The target is a DUF6265 domain-containing protein from Betaproteobacteria.

Target sequence: MRYLATVFLVIAANAFAQSPTTITTPPLATPPPGPQLQPPKVAATINDAAWLQGYWVGEGMGGVGEDNWMPPSKGVMLGTFRLTKSDGSKEFYELLGIEEFEGSLRIVVKHFNIDWVGWEEKDVSYKFRLTKLTTDEMVFGALAFQRTAPDTFVFRLTMRQKEGPPKVETITFRKKPL

Starting minibinder sequence: SDDDEEDEREIERLASLLKEAVETGSPNALMALIQFAQKIAASPNISPELRKEAHAVAREQFDFLFN

Co-folded model of the target and the binder:
Amino acid sequence: MRYLATVFLVIAANAFAQSPTTITTPPLATPPPGPQLQPPKVAATINDAAWLQGYWVGEGMGGVGEDNWMPPSKGVMLGTFRLTKSDGSKEFYELLGIEEFEGSLRIVVKHFNIDWVGWEEKDVSYKFRLTKLTTDEMVFGALAFQRTAPDTFVFRLTMRQKEGPPKVETITFRKKPL
Amino acid sequence: SDDDEEDEREIERLASLLKEAVETGSPNALMALIQFAQKIAASPNISPELRKEAHAVAREQFDFLFN
Repeated sequence: MRYLATVFLVIAANAFAQSPTTITTPPLATPPPGPQLQPPKVAATINDAAWLQGYWVGEGMGGVGEDNWMPPSKGVMLGTFRLTKSDGSKEFYELLGIEEFEGSLRIVVKHFNIDWVGWEEKDVSYKFRLTKLTTDEMVFGALAFQRTAPDTFVFRLTMRQKEGPPKVETITFRKKPL
Repeated sequence: SDDDEEDEREIERLASLLKEAVETGSPNALMALIQFAQKIAASPNISPELRKEAHAVAREQFDFLFN
């Protein structure tokens, strides 16, 4: 029974998640092609993200989210995120950074179960490069932070669907004292 | 044997979440699958082979959702 469920799980998952994972560049190739393959970098420093500093609480994604960001230090803002549900299900932690990278910014994140077992391998993290920056909005690909008031921002999580346009989940975060 | 029954229930729940994710293709179903697969991958009572596969499933679905 256990082995049959294992085989079914692997087959169905592979049908869903097929994507190329290796890119080979030819020898002597120097610049990548123009912007049609890679969007232009958005020039930024960590100070452009500094408004996100503080402790923020919001409801969404099936629970209560707590988002905490340390002040900028040496081109980095460290952060944590916790999702909590009243029935205790689907709880997890994130350790995050917003960091200066190649004249721009990126988010780096690792995820943990509440027993502190990490999701990613020790040398692996998810990375999201800055793709849009305005006075009140930072977009890191699928992750967007839109300030709507000095003490309020909307987080948008854009999720790809097999068919149809991407789905967007939102959390309205309000700044809270620690 | 209590552990065996509990393992079978967890594997059956994982298969059910996977079936729903495949049938609906919805981001919410994929998120539920990812979170439960990571729980299985972290469980010491599950075989190392199934733990590795659950981890791979979770990573591949995360990459699909957000890339």

All structures and effects on binding here are computational predictions, not measurements.

## Trial 1: L18F, E60I, F64T

These substitutions alter helices 1 and 3 of the starting design, the first parent, whose contacts cannot be reliably modelled. Predicted binding shows a loss relative to the parent. The variant's placement is also uncertain, so contacts offer no explanation.

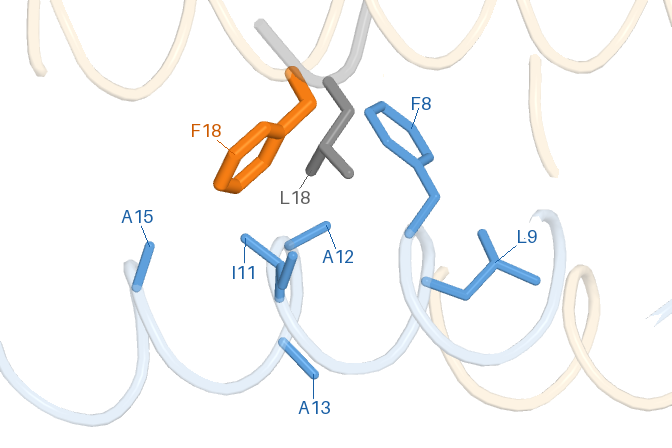
L18F near target F8, I11 and A12, with the old side chain gray, the new one orange and target residues blue. Only one of the repeated predictions is pictured each time, with dashes for its possible hydrogen bonds; the text goes by what most predictions agree on, which may be fewer bonds.

## Trial 2: N28E

Binder N28, in helix 2, has no established contacts. Predicted affinity is maintained, and the parent stays. E28 forms a salt bridge with target K167 but lies near target E169, so repulsion may cancel the attraction.

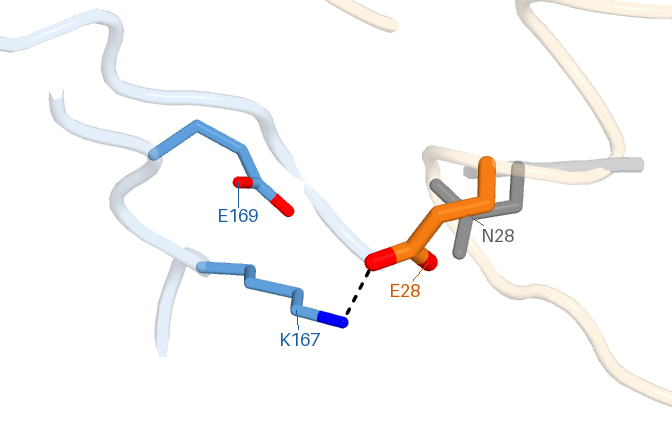
N28E with target K167 and E169.

## Trial 3: E60I, F66Y

Both binder residues lie in helix 3, without known partners. The modelled interaction loses strength against the parent. With neither design reliably docked, the cause is unclear.

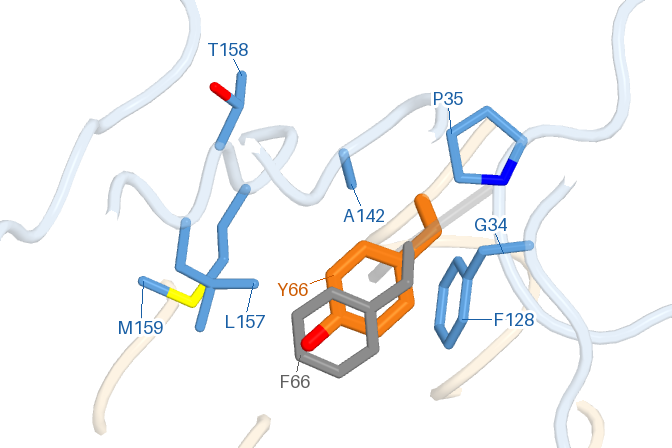
F66Y with target F128, A142, L157 and M159.

## Trial 4: V22Y, Q38Y, F64V

One residue changes in each binder helix, none with defined contacts. The variant ranks about equally with the parent for predicted binding and is set aside. Its position on the target remains unresolved.

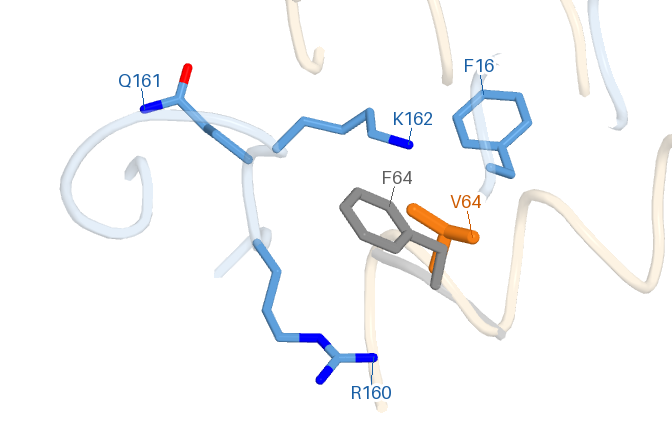
F64V with target R160, Q161 and K162.

## Trial 5: D4Q, A42V

Binder D4 in helix 1 and A42 in helix 2 likewise lack assigned partners. The computed verdict is neutral, leaving the parent unchanged. Again, no dependable binding mode emerges.

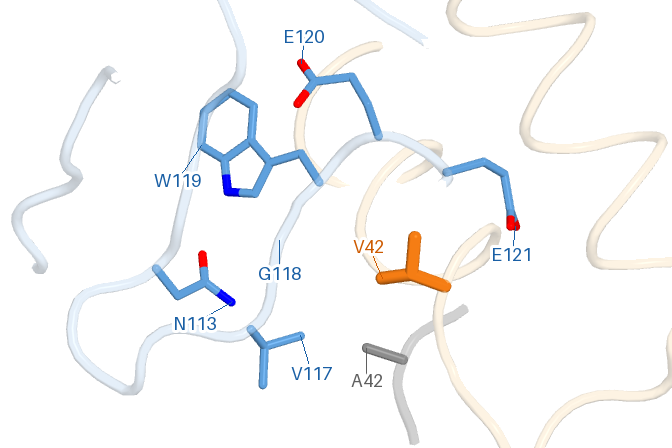
A42V with target N113, V117 and W119.

## Trial 6: Q38G

Binder Q38 lies in helix 2, its contacts undefined. Predicted binding shows a gain, and the variant becomes the parent. The binder now docks convincingly, with G38 grazing target N113, V117, G118 and W119. Removing the side chain probably lets the helix approach this loop, which would also explain why the bulky Y38 of trial 4 yields no clear complex.

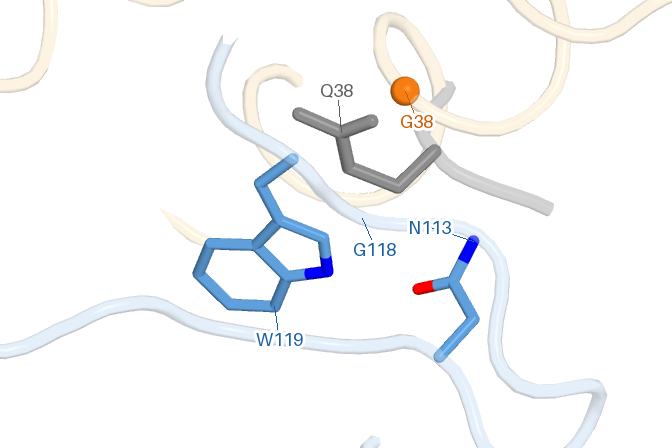
Q38G with target N113, G118 and W119.

## Trial 7: A42V, F62K

Binder A42 rests against target V117, and F62 in helix 3 against target H111, Y126 and F128. Predicted affinity decreases relative to the parent. The defined binding mode disappears. Lysine probably suits the aromatic patch poorly, though valine could also crowd the loop.

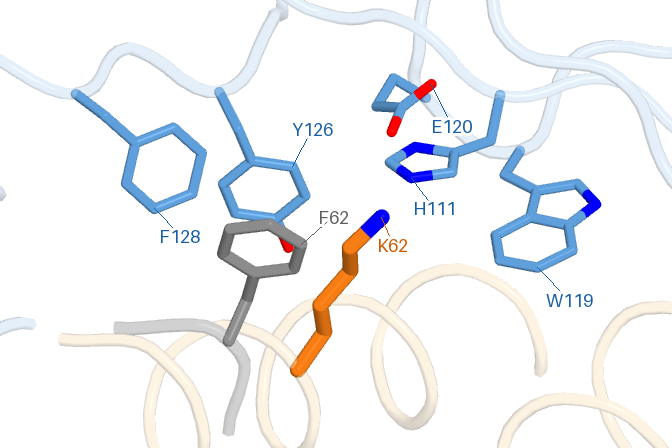
F62K with target H111, Y126 and F128.

## Trial 8: D63E, N67M

Binder D63 in helix 3 brushes target Y126, while the terminal N67 has no persistent partner. The modelled interaction gains strength, and both substitutions are kept. M67 packs against target Y126 and F128, E63 lightly contacts Y126 and R160, and binder F64 gains a backbone hydrogen bond to target R160. Methionine plausibly extends the hydrophobic contact, but neither substitution is tested alone.

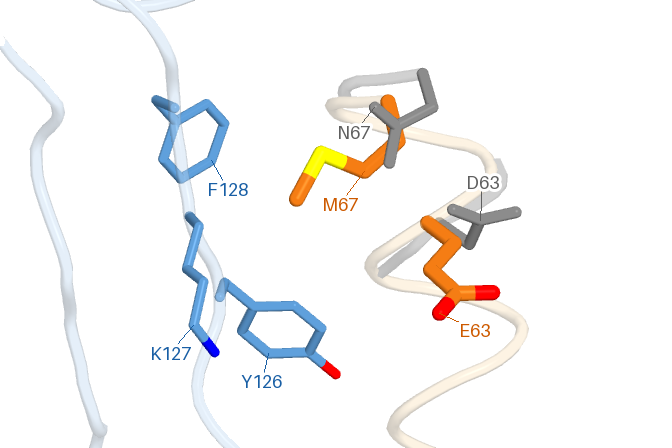
N67M and D63E with target Y126, K127 and F128.

## Trial 9: A41Y, E53S

Neither binder A41 in helix 2 nor E53 in helix 3 touches the target consistently. The variant ranks below the parent for predicted binding. It docks differently: Y41 meets target F16 and W119, while S53 contacts target T22 and hydrogen-bonds to the I23 backbone. These contacts may come at the expense of a better arrangement.

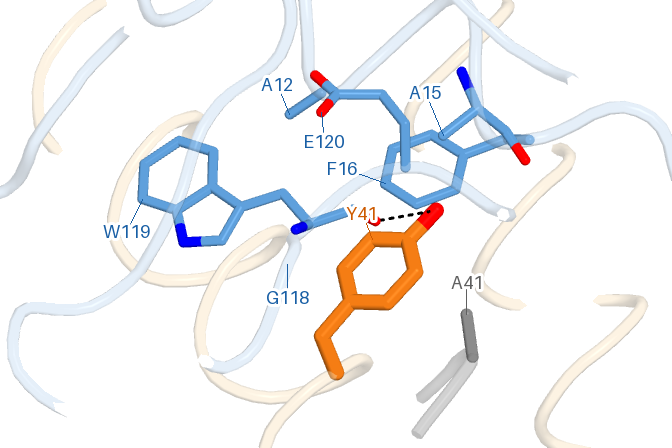
A41Y with target F16 and W119, the old binder laid onto the new pose.

## Trial 10: E53W, F66L

Binder E53 has no regular partner, whereas F66 sits among target F128, A142, L157 and M159. The computed verdict is unfavorable. The binder shifts, W53 finds no lasting contact, and L66 keeps the same neighbors. The smaller leucine may fill this hydrophobic site less completely, although its effect is not isolated.

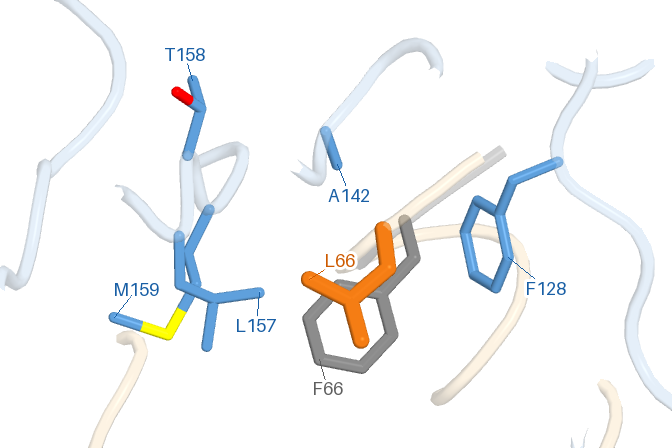
F66L with target F128, A142, L157 and M159.

## Trial 11: N28D, Q35I

Binder N28 skims target K167. Q35, also in helix 2, lies against target W119 and makes hydrogen bonds involving backbone atoms with target E91 and N113. Predicted binding shows a loss against the parent. I35 retains only the W119 contact, binder M67 leaves target Y126, and D28 pairs with target K167 while nearing E169. Lost hydrogen bonds or charge repulsion could be responsible.

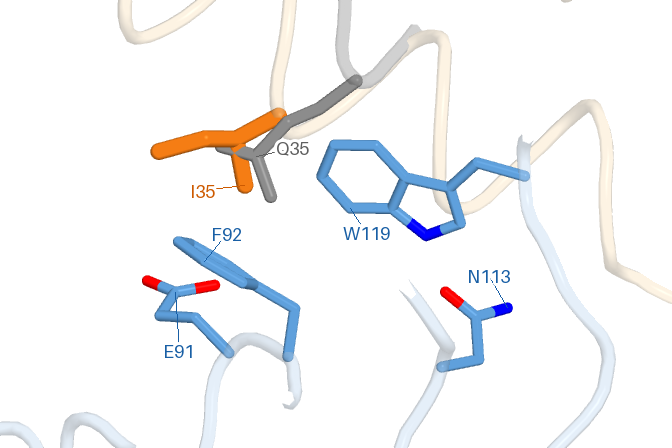
Q35I with target E91, F92, N113 and W119.

## Trial 12: L18V, P27G, A58N

Binder L18 contacts target I11, P27 in helix 2 packs against target M159, Q161 and K167, and A58 in helix 3 grazes target W119 and Y126. Predicted affinity decreases. V18 and N58 keep their partners, but G27 offers only a backbone hydrogen bond to Q161, and binder M67 loses target Y126. Giving up proline's packing and rigidity is one plausible cost.

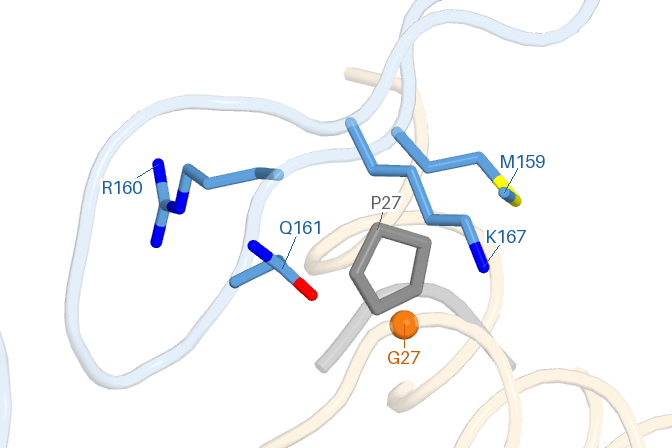
P27G with target M159, Q161 and K167.

## Trial 13: L18E, K52L, E63I

Binder L18 touches target I11. In helix 3, K52 brushes target E121, and E63 brushes target Y126 and R160. The modelled interaction is far weaker than the parent's. No reliable complex remains. Charging a hydrophobic position may disrupt packing, and the other substitutions remove potentially helpful charges.

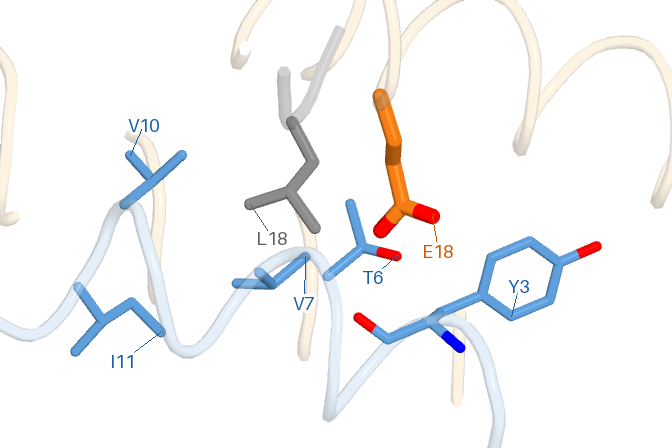
L18E with target V7, V10 and I11.

## Trial 14: Q35I, A58Y, F64Y

Binder Q35 contacts target E91, N113 and W119, while A58 just reaches target W119 and Y126. F64 lies along target R160, Q161 and K162. The variant ranks higher for predicted binding and becomes the parent.

The binder shifts. Y58 packs against target W119 and Y126 and hydrogen-bonds to H111 and E120. Y64 contacts target P26, P27, R160 and K162, hydrogen-bonding to the K162 backbone, while I35 meets target F92 and W119. Binder L30 and M31 gain contacts with target M159 and L157, respectively. Tyrosine's combination of ring and hydroxyl probably suits these partly polar sites. Q35I also appears in the losing trial 11, so its own contribution is uncertain.

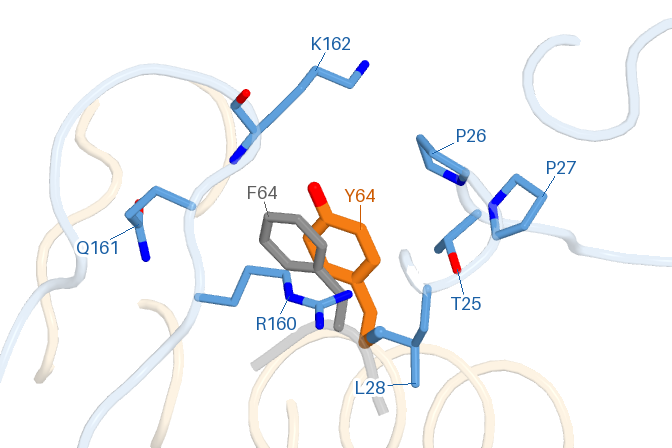
F64Y with target P26, P27, R160 and K162.

## Trial 15: K39M, P44D, F66K

Binder K39 in helix 2 forms a salt bridge with target E91 and contacts N113 and W119. Loop residue P44 skims target D115, and F66 occupies its hydrophobic site. The computed verdict is strongly unfavorable. Docking becomes uncertain. Removing the salt bridge, placing aspartate near aspartate and burying lysine could each contribute.

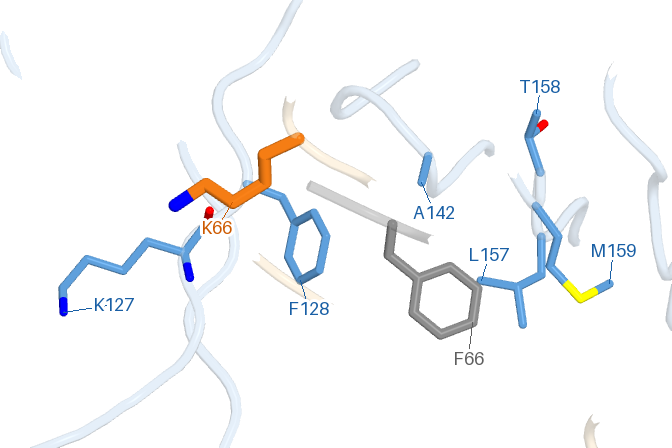
F66K with target F128, A142, L157 and M159, the variant laid onto the earlier design's pose.

## Trial 16: A15S, T24H

In binder helix 1, A15 has no stable target contact and T24 grazes target K167. Predicted binding shows a large loss. Neither position changes partners, but the binder shifts: P27 leaves target M159, and Y58 loses its hydrogen bond to target H111. The damage appears indirect, perhaps arising from altered helix packing.

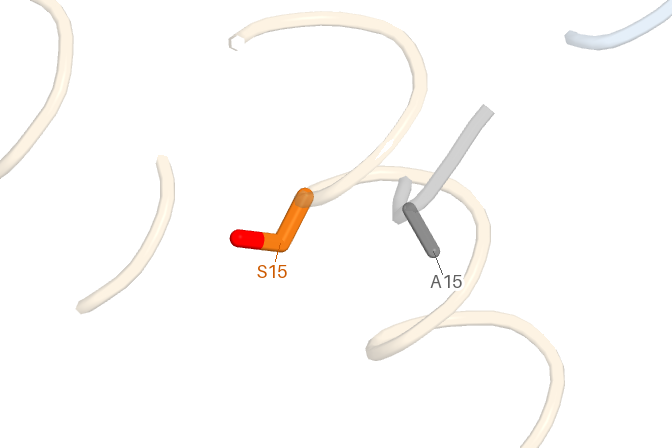
A15S, with the old binder laid onto the new pose and no target residue close enough to draw.

## Trial 17: I40S, A56I

Binder I40 in helix 2 and A56 in helix 3 make no sustained target contacts. Predicted affinity increases, and both substitutions are kept. Neither new residue engages the target steadily. The binder shifts, with K39 now packing against target E91 and I35 leaving target W119, but these changes do not clearly explain the gain.

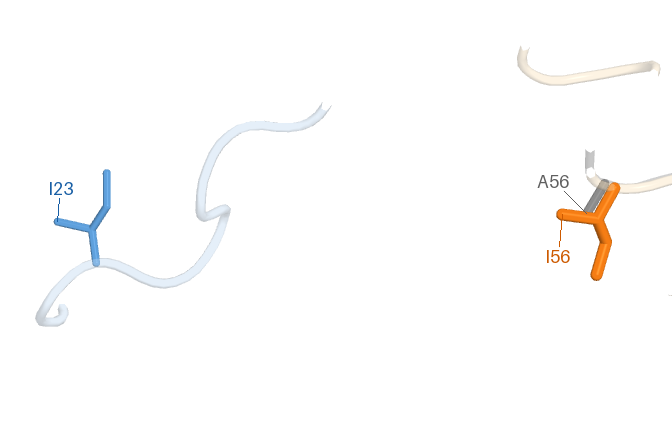
A56I with target I23.

## The resulting design

The best design comes from trial 17 and carries Q35I, Q38G, I40S, A56I, A58Y, D63E, F64Y and N67M. It has a confidently modelled interface and far better predicted binding than the start.

Final sequence: SDDDEEDEREIERLASLLKEAVETGSPNALMALIIFAGKSAASPNISPELRKEAHIVYREQFEYLFM

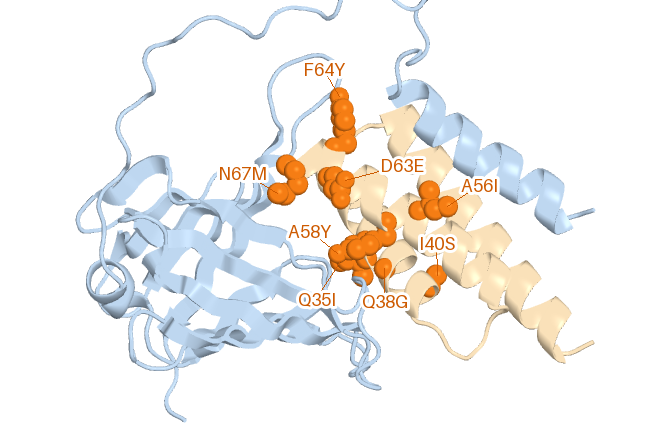
The final complex, with the target pale blue, the binder pale orange and side chains that differ from the start as orange spheres.

The predictions favor an interface built on binder helices 2 and 3. Helix 2 needs room to approach the target loop around W119, which glycine at 38 provides, the only substitution to give a gain when tested alone. Beside it, binder K39 pairs with target E91, and the small A42 contacts target N113 and V117. Hydrophobic binder residues P27, L30, M31 and I35 cover target M159, L157 and F92.

In helix 3, the models favor phenylalanine at 62 and 66 for the aromatic and aliphatic surface around target F128, supplemented by the terminal M67. Tyrosines fit at 58, against target H111, W119, E120 and Y126, and at 64, along target R160 and K162.

The predictions argue against lysine at binder positions 62 or 66, charge at 18, and replacing P27 or K39, although all of this evidence comes from combined substitutions. An acidic residue at 28 brings no predicted advantage, probably because target E169 lies so close to K167.